Side-chain changes in a minibinder against a Nif11-like precursor

The starting design was a 94-residue minibinder, modelled with two helices lying against a Nif11-like leader peptide family natural product precursor from Treponema primitia. All structures and binding effects described here are computed estimates that only experiments could confirm.

Target sequence: MAMHSAIEFIDRIRRDRSFRIAGYSVNTPEQFSAWIKAAGYNFTAGEIDDAFRVILLKAADEEAAEEIKEIRQWYTLQAQGMRS

Starting design: SDAEKAQQAFLRILKRLMLRLEELFDKIQQKLDEKIDRLPGITRALKRKIKRKIKRLLRKIMLKVYARFNRMWQRFKAIVEEEEEEEEEEEEEE

In silico complex, binder last:
């Protein structure tokens, strides 16, 4: 089940700035998907959406919630055009 | 297609701008943290509280910037997709 993978991906983006920055260098939705898979993550659009919701519901305070929302917006920008 | 190339070029521009903004916000936060640490006459606890509030403000601003960039992309994508539909209709008529 790949929801654990989506949660791990979100955590990686949060804690690993170099990994997040590498996502900016891929230029197509296909490259972005391939980059995620190459890094060892596997999830569907629904699974990562669910992962964001779960993490946001469990956020300990407003600062943690804002951080997750920021990462979600980052992901939305990077994933633009993945449905083509 | 020219439409797909334009779409990818625009997304690339947005990603580059976002990366530069992230770098700028990191620098601003670092400089502010350093200045706060050097303030005389206030406790370390108050310094930490002020730094947390500034970090929270910068995060809120960055969230709004991401949302704005996503909206710009949605508008651009809609224009490109409309042009693709027109091209497909012309090909079907041929």
């Amino acid at each position: 089940m790949a929801m654990h993978s989506a949660i791990e991906f979100i955590d990686r983006i949060r804690r690993d700035r170099s990994f997040r920055i590498a996502g900016y260098s891929v230029n197509t939705p296909e490259q972005f998907s391939a980059w995620i898979k190459a890094a060892g993550y596997n999830f569907t659009a629904g699974e990562i959406d669910d992962a964001f919701r779960v993490i946001l519901l469990k956020a300990a305070d407003e600062e943690a919630a804002e951080e997750i929302k920021e990462i979600r917006q980052w992901y939305t920008l990077q994933a633009q055009g993945m449905r083509s | 297609s020219d439409a797909e190339k334009a779409q990818q070029a625009f997304l690339r521009i947005l990603k580059r701008l976002m990366l530069r903004l992230e770098e700028l916000f990191d620098k601003i936060q670092q400089k502010l943290d350093e200045k706060i640490d050097r303030l005389p006459g206030i406790t370390r606890a108050l310094k930490r509280k002020i730094k947390r509030k500034i970090k929270r403000l910068l995060r809120k601003i960055m969230l709004k910037v991401y949302a704005r960039f996503n909206r710009m992309w949605q508008r651009f994508k809609a224009i490109v997709e409309e042009e693709e539909e027109e091209e497909e209709e012309e090909e079907e008529e041929e």

The binder's first helix ran from the target's Pro29 past Tyr24 to Arg17 and Arg20. Its second helix followed the target's helical stretch from Glu66 to Gln80. Each candidate was made by editing the best binder so far, called the parent sequence, and was compared with it.

Asp26Ser, in the first helix, left the modelled interaction about the same. A salt bridge to the target's Arg17 became a hydrogen bond, so a neutral polar partner seemed sufficient here. The parent sequence kept Asp26.

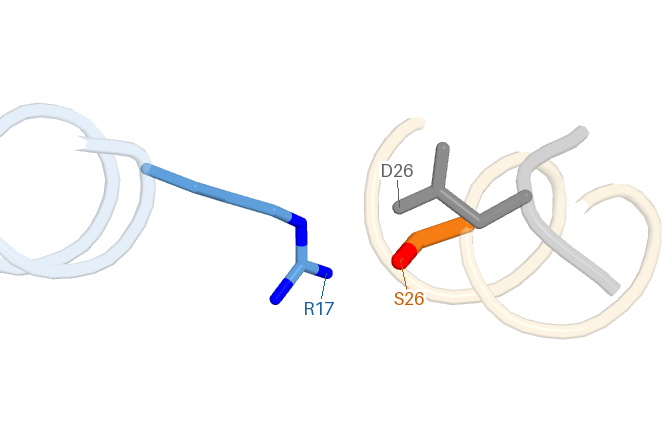
Asp26Ser beside the target's Arg17, with the old side chain gray, the new one orange and target residues blue. These views use one predicted model apiece and draw its polar contacts as dashes; only those that persist from model to model count as bonds in the text.

Lys15Val, also in the first helix, made the modelled interaction far weaker. Lysine had rested against the target's Gln78, whereas the valine candidate could not be placed reliably. A short, branched side chain probably lacked the reach needed.

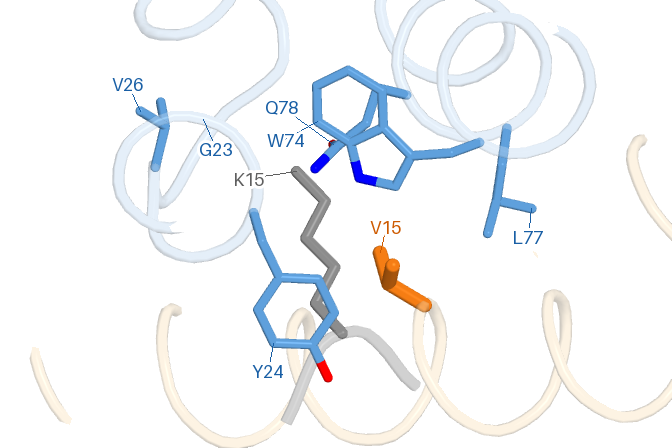
Lys15Val with the target's Tyr24, Leu77 and Gln78.

Met18Lys/Arg59Leu, one edit in each helix, was strongly disfavored by the calculation, and its placement was uncertain. Methionine had packed against the target's Tyr24 and Leu77, while arginine had formed a salt bridge with the target's Glu70. Either a charge in the hydrophobic patch or a leucine among acids could have been responsible.

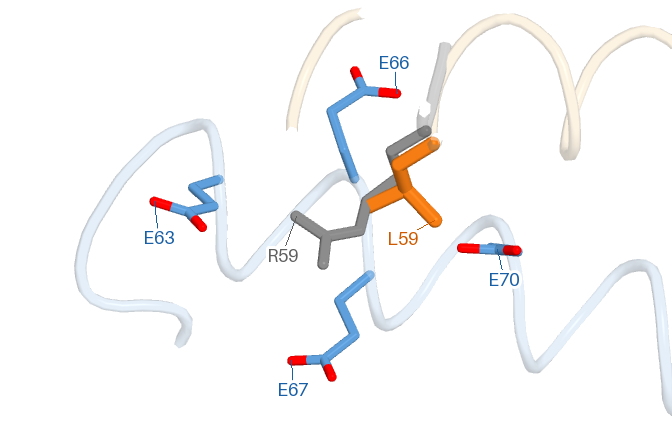
Arg59Leu overlaid on the parent's pose, near the target's Glu66, Glu67 and Glu70.

Leu63Tyr, in the second helix, scored level with the parent sequence. The ring kept leucine's contacts with the target's Lys69 and Gln73 but not with Glu70. Extra bulk appeared tolerated without helping, and the edit was not kept.

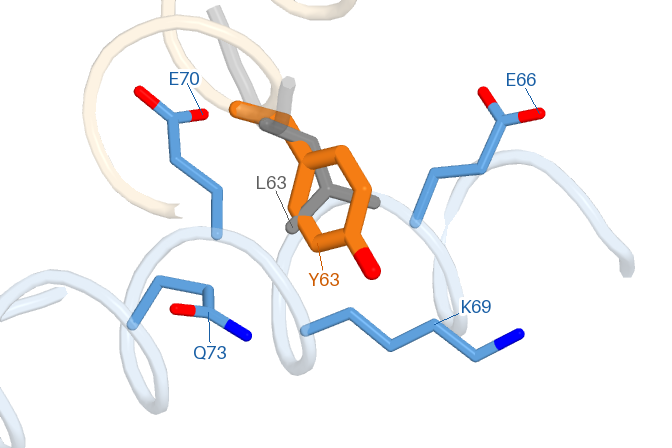
Leu63Tyr with the target's Lys69, Glu70 and Gln73.

With Leu19Phe/Arg59Lys, the binder was less likely to bind, by the model, and no dependable arrangement emerged. Leu19, in the first helix, had sat against the target's Ile21 and Tyr24. Phenylalanine preserved its hydrophobicity and lysine preserved the charge of Arg59, so shape may have mattered at either position.

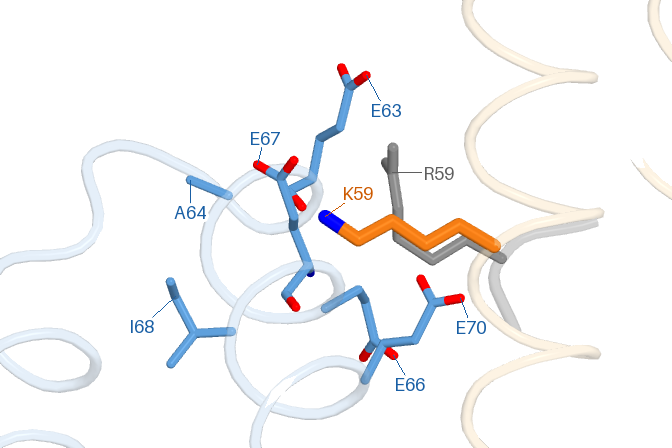
Arg59Lys overlaid on the parent's pose, near the target's Glu66, Glu67 and Glu70.

Met18Pro/Gln74Leu scored below the parent sequence and left the binding geometry unresolved. Proline tends to disrupt helices, and leucine could not supply the hydrogen bond that the binder's Gln74 had made to the target's Gln80. The two possible costs could not be separated.

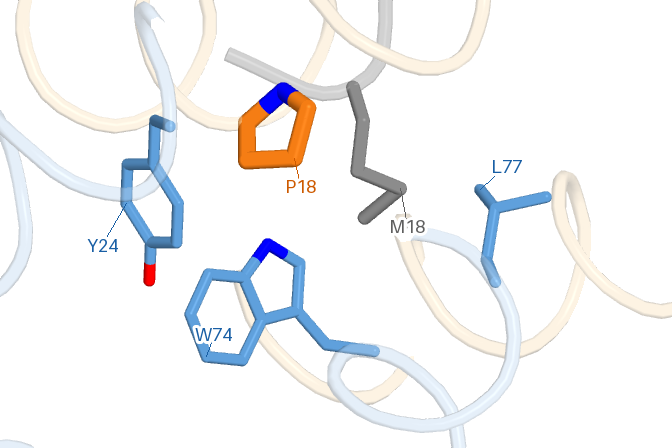
Met18Pro with the target's Tyr24, Trp74 and Leu77.

Arg52Met/Leu63Lys, both in the second helix, made little difference to the calculation. Position 52 only grazed the target's Glu63, before and after. Lys63 formed a salt bridge with the target's Glu66 and gave up contact with Gln73, but the pair brought no net benefit and was set aside.

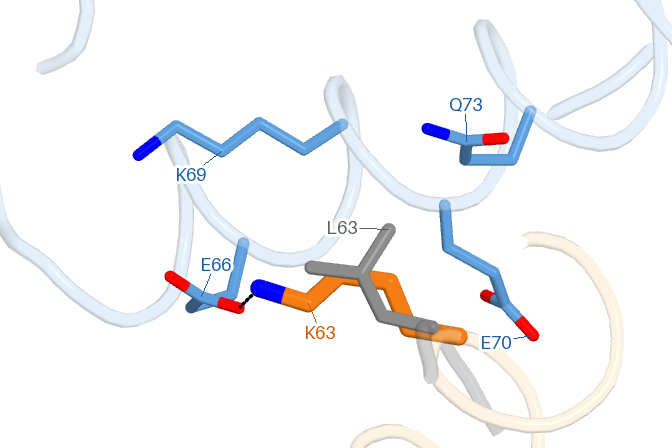
Leu63Lys with the target's Glu66, Lys69, Glu70 and Gln73.

The modelled interaction got weaker with Arg59His/Met62Tyr, and the model could not settle on a pose. Histidine, shorter and mostly uncharged, may have replaced arginine poorly among the target's glutamates. Tyrosine also added bulk where methionine had just brushed the target's Glu70.

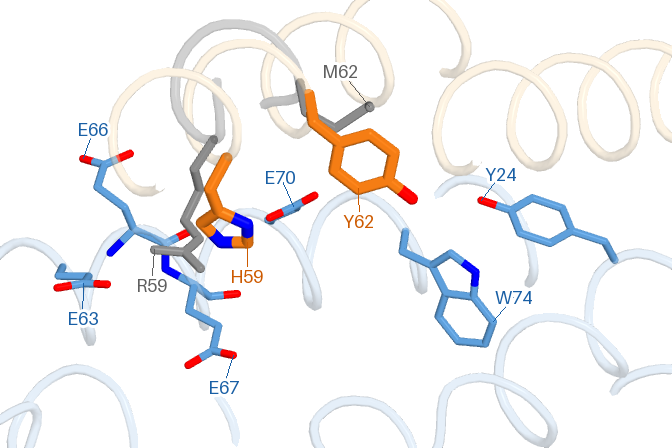
Arg59His/Met62Tyr overlaid on the parent's pose, near the target's Glu66, Glu67 and Glu70.

Leu19Ile was disfavored by the calculation and gave no trustworthy placement. Isoleucine matches leucine in size but branches nearer the backbone, which suggested that packing against the target's Ile21 and Tyr24 depended on shape as well as hydrophobicity.

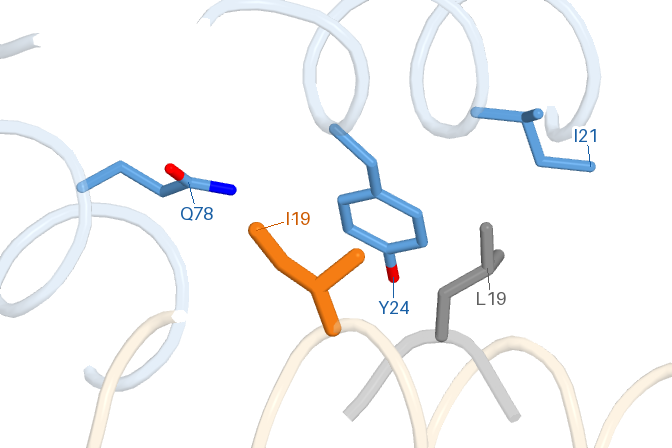
Leu19Ile with the target's Ile21 and Tyr24.

Leu63Arg made the modelled interaction stronger and became the parent sequence. Arginine kept the packing against the target's Lys69 and Glu70 and added a salt bridge to Glu66, although the binder's Arg59 lost its bridge to the target's Glu70. Lysine had made similar contacts without a gain, so charge alone did not explain this. Arginine's broader tip may have fitted better, or Arg52Met may have masked a benefit from lysine.

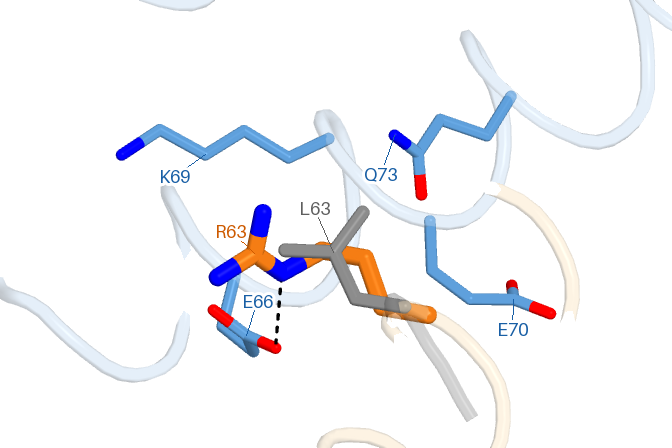
Leu63Arg with the target's Glu66, Lys69 and Glu70.

Asp26Glu scored about the same as this new parent sequence and was not adopted. The longer acid retained the salt bridge to the target's Arg17 and added packing against it. As with serine, the position seemed permissive.

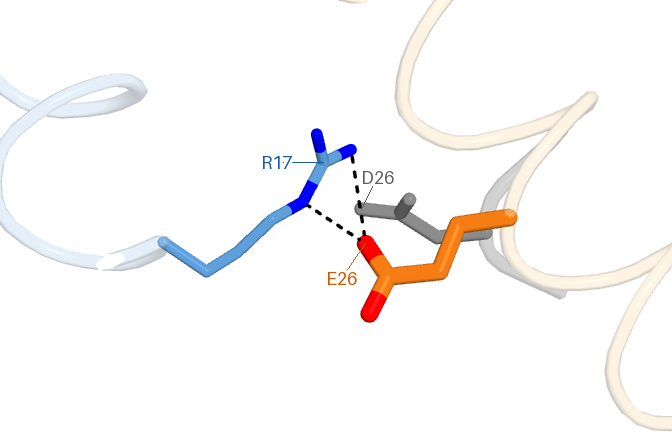
Asp26Glu beside the target's Arg17.

For Ala67Val, in the second helix, the calculation showed no real preference. Valine filled out alanine's marginal contact with the target's Gln73, but a closer touch apparently added little, and alanine stayed.

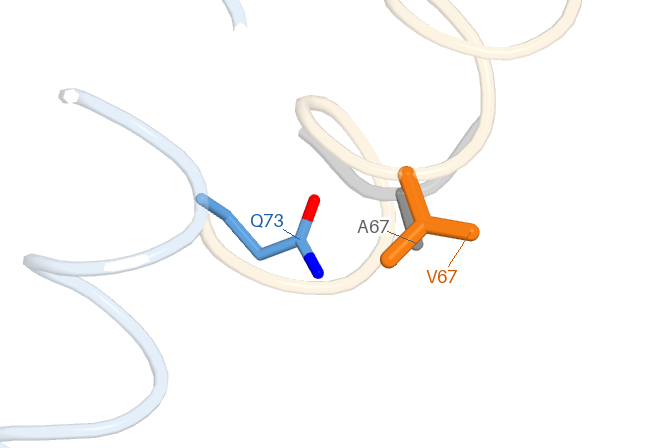
Ala67Val beside the target's Gln73.

Leu11Val/Asn70Ser weakened the modelled interaction. In the first helix, Leu11 had packed against the target's Gln80, while valine hardly reached Asn27. In the second, serine lost asparagine's hydrogen bond to the target's Gln80 and most of its packing against Thr76 and Leu77. Both side chains had shrunk away from the target, and either could have caused the drop.

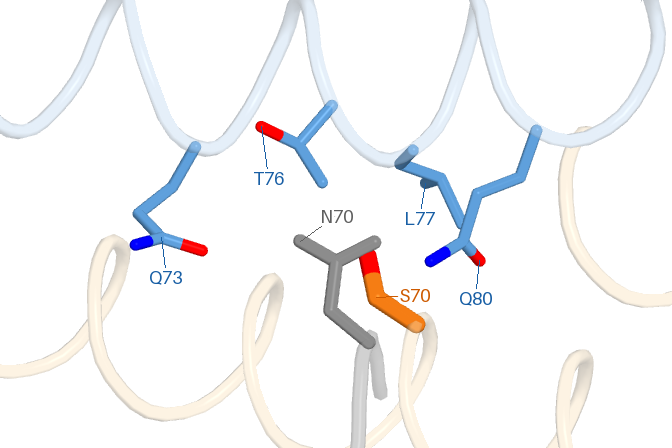
Asn70Ser with the target's Thr76, Leu77 and Gln80.

Glu22Val, in the first helix, was far less likely to bind, by the model, which found no convincing pose. Glutamate had formed salt bridges with the target's Arg17 and Arg20 and a hydrogen bond with Tyr24. Valine could offer none of these, pointing to an important role for the carboxylate.

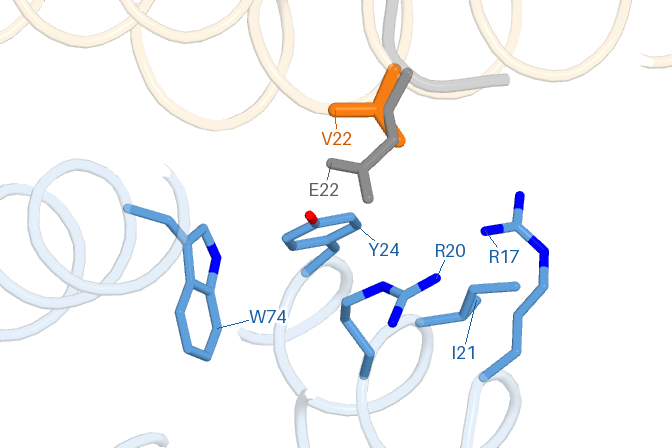
Glu22Val with the target's Arg17, Arg20 and Tyr24.

Lys15Leu scored below the parent sequence. Leucine packed against the target's Leu77 and Gln78 but lost the hydrogen bond that lysine made to the Gln78 backbone. Together with the valine result, this suggested a need for both length and a polar tip.

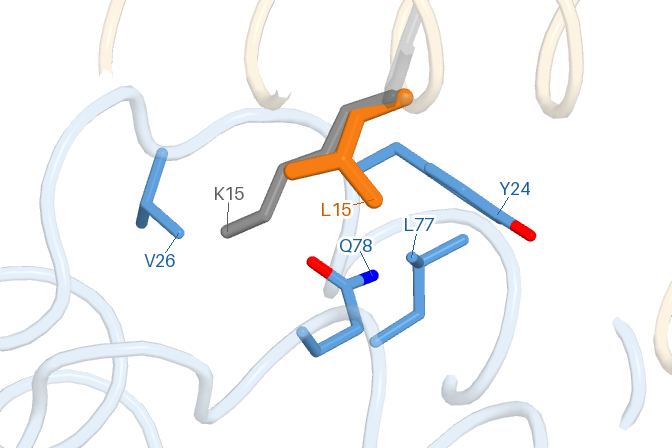
Lys15Leu with the target's Leu77 and Gln78.

Under Leu19Ala, the modelled interaction became much weaker and the binder's position was in doubt. A methyl group probably left unfilled the space that leucine had occupied against the target's Ile21 and Tyr24.

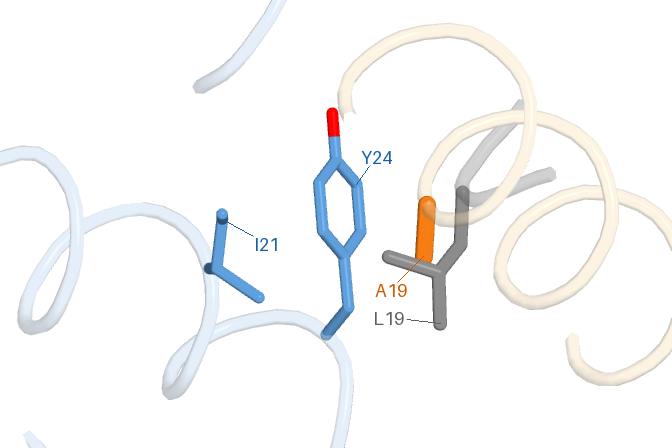
Leu19Ala with the target's Ile21 and Tyr24.

The calculation disfavored Arg59Gly. Arginine had lain along the target's Glu66, Glu67 and Glu70, while glycine made no lasting contact, and the binder's Tyr66 lost its hydrogen bond to the target's Tyr24. Lost packing, lost charge and a more flexible helix could all have contributed.

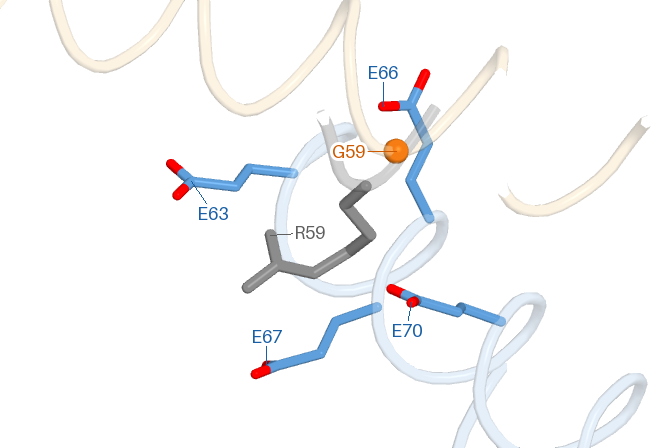
Arg59Gly with the target's Glu66, Glu67 and Glu70.

Asn70Gln scored far above the parent sequence and replaced it. Glutamine, one methylene longer, kept the hydrogen bond to the target's Gln80 but gave up packing against Thr76 and Leu77. Meanwhile, the binder's Arg63 gained hydrogen bonds and packing with the target's Gln73. The benefit may therefore have come from a better seating of the second helix, since glutamine's own contacts did not account for it.

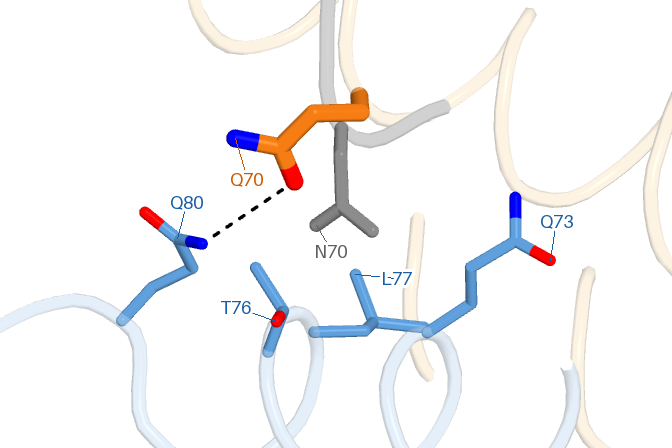
Asn70Gln with the target's Gln73, Thr76, Leu77 and Gln80.

Leu11Tyr/Glu22Asp was favored by the calculation and carried forward. Tyrosine traded leucine's contact with the target's Gln80 for packing on Asn27, Thr28, Pro29 and Gln78, plus a hydrogen bond to the Gln78 backbone. Aspartate kept the salt bridges to the target's Arg17 and Arg20 and the hydrogen bond to Tyr24, while no longer lying close to the like-charged Glu70 of the target. Wider packing and reduced repulsion were both plausible causes, but neither edit was tested alone.

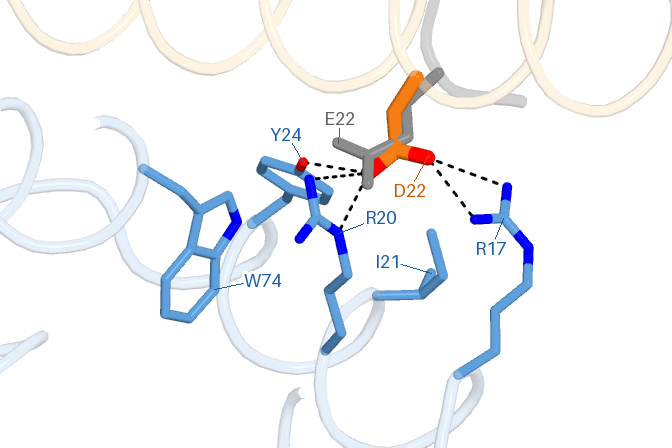
Glu22Asp with the target's Arg17, Arg20 and Tyr24.

The best design overall carried Leu11Tyr/Glu22Asp/Leu63Arg/Asn70Gln. It scored far above the starting design, and its interface was predicted with confidence.

Final design: SDAEKAQQAFYRILKRLMLRLDELFDKIQQKLDEKIDRLPGITRALKRKIKRKIKRLLRKIMRKVYARFQRMWQRFKAIVEEEEEEEEEEEEEE

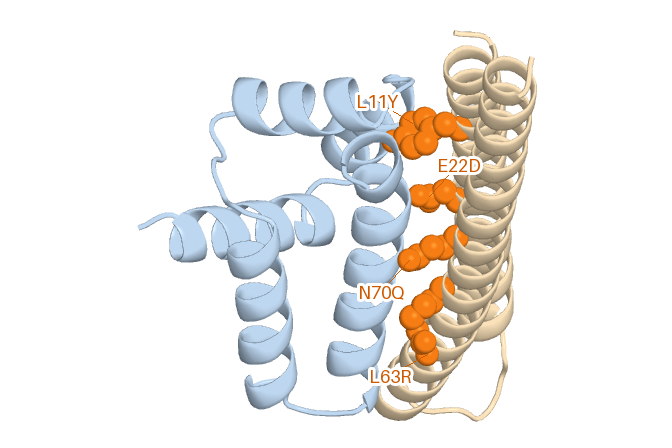
The final complex, with the target pale blue, the binder pale orange and side chains that differ from the start as orange spheres.

For this target, the predictions favored a first helix built around the target's Tyr24. Binder position 19 called for leucine, and position 22 for an acid able to reach the target's Arg17 and Arg20. Position 15 preferred lysine, long enough to hydrogen-bond to the target's backbone. Met18 and Tyr11 supplied packing, though neither was tested in isolation.

On the second helix, the predictions favored arginine at positions 59 and 63, facing the target's glutamates, and glutamine at 70, facing the target's Gln80. Positions 26 and 67 tolerated the small changes tried. The changes to avoid were hydrophobic replacements at 15 or 22, a smaller or differently branched residue at 19, and removal of the side chain at 59.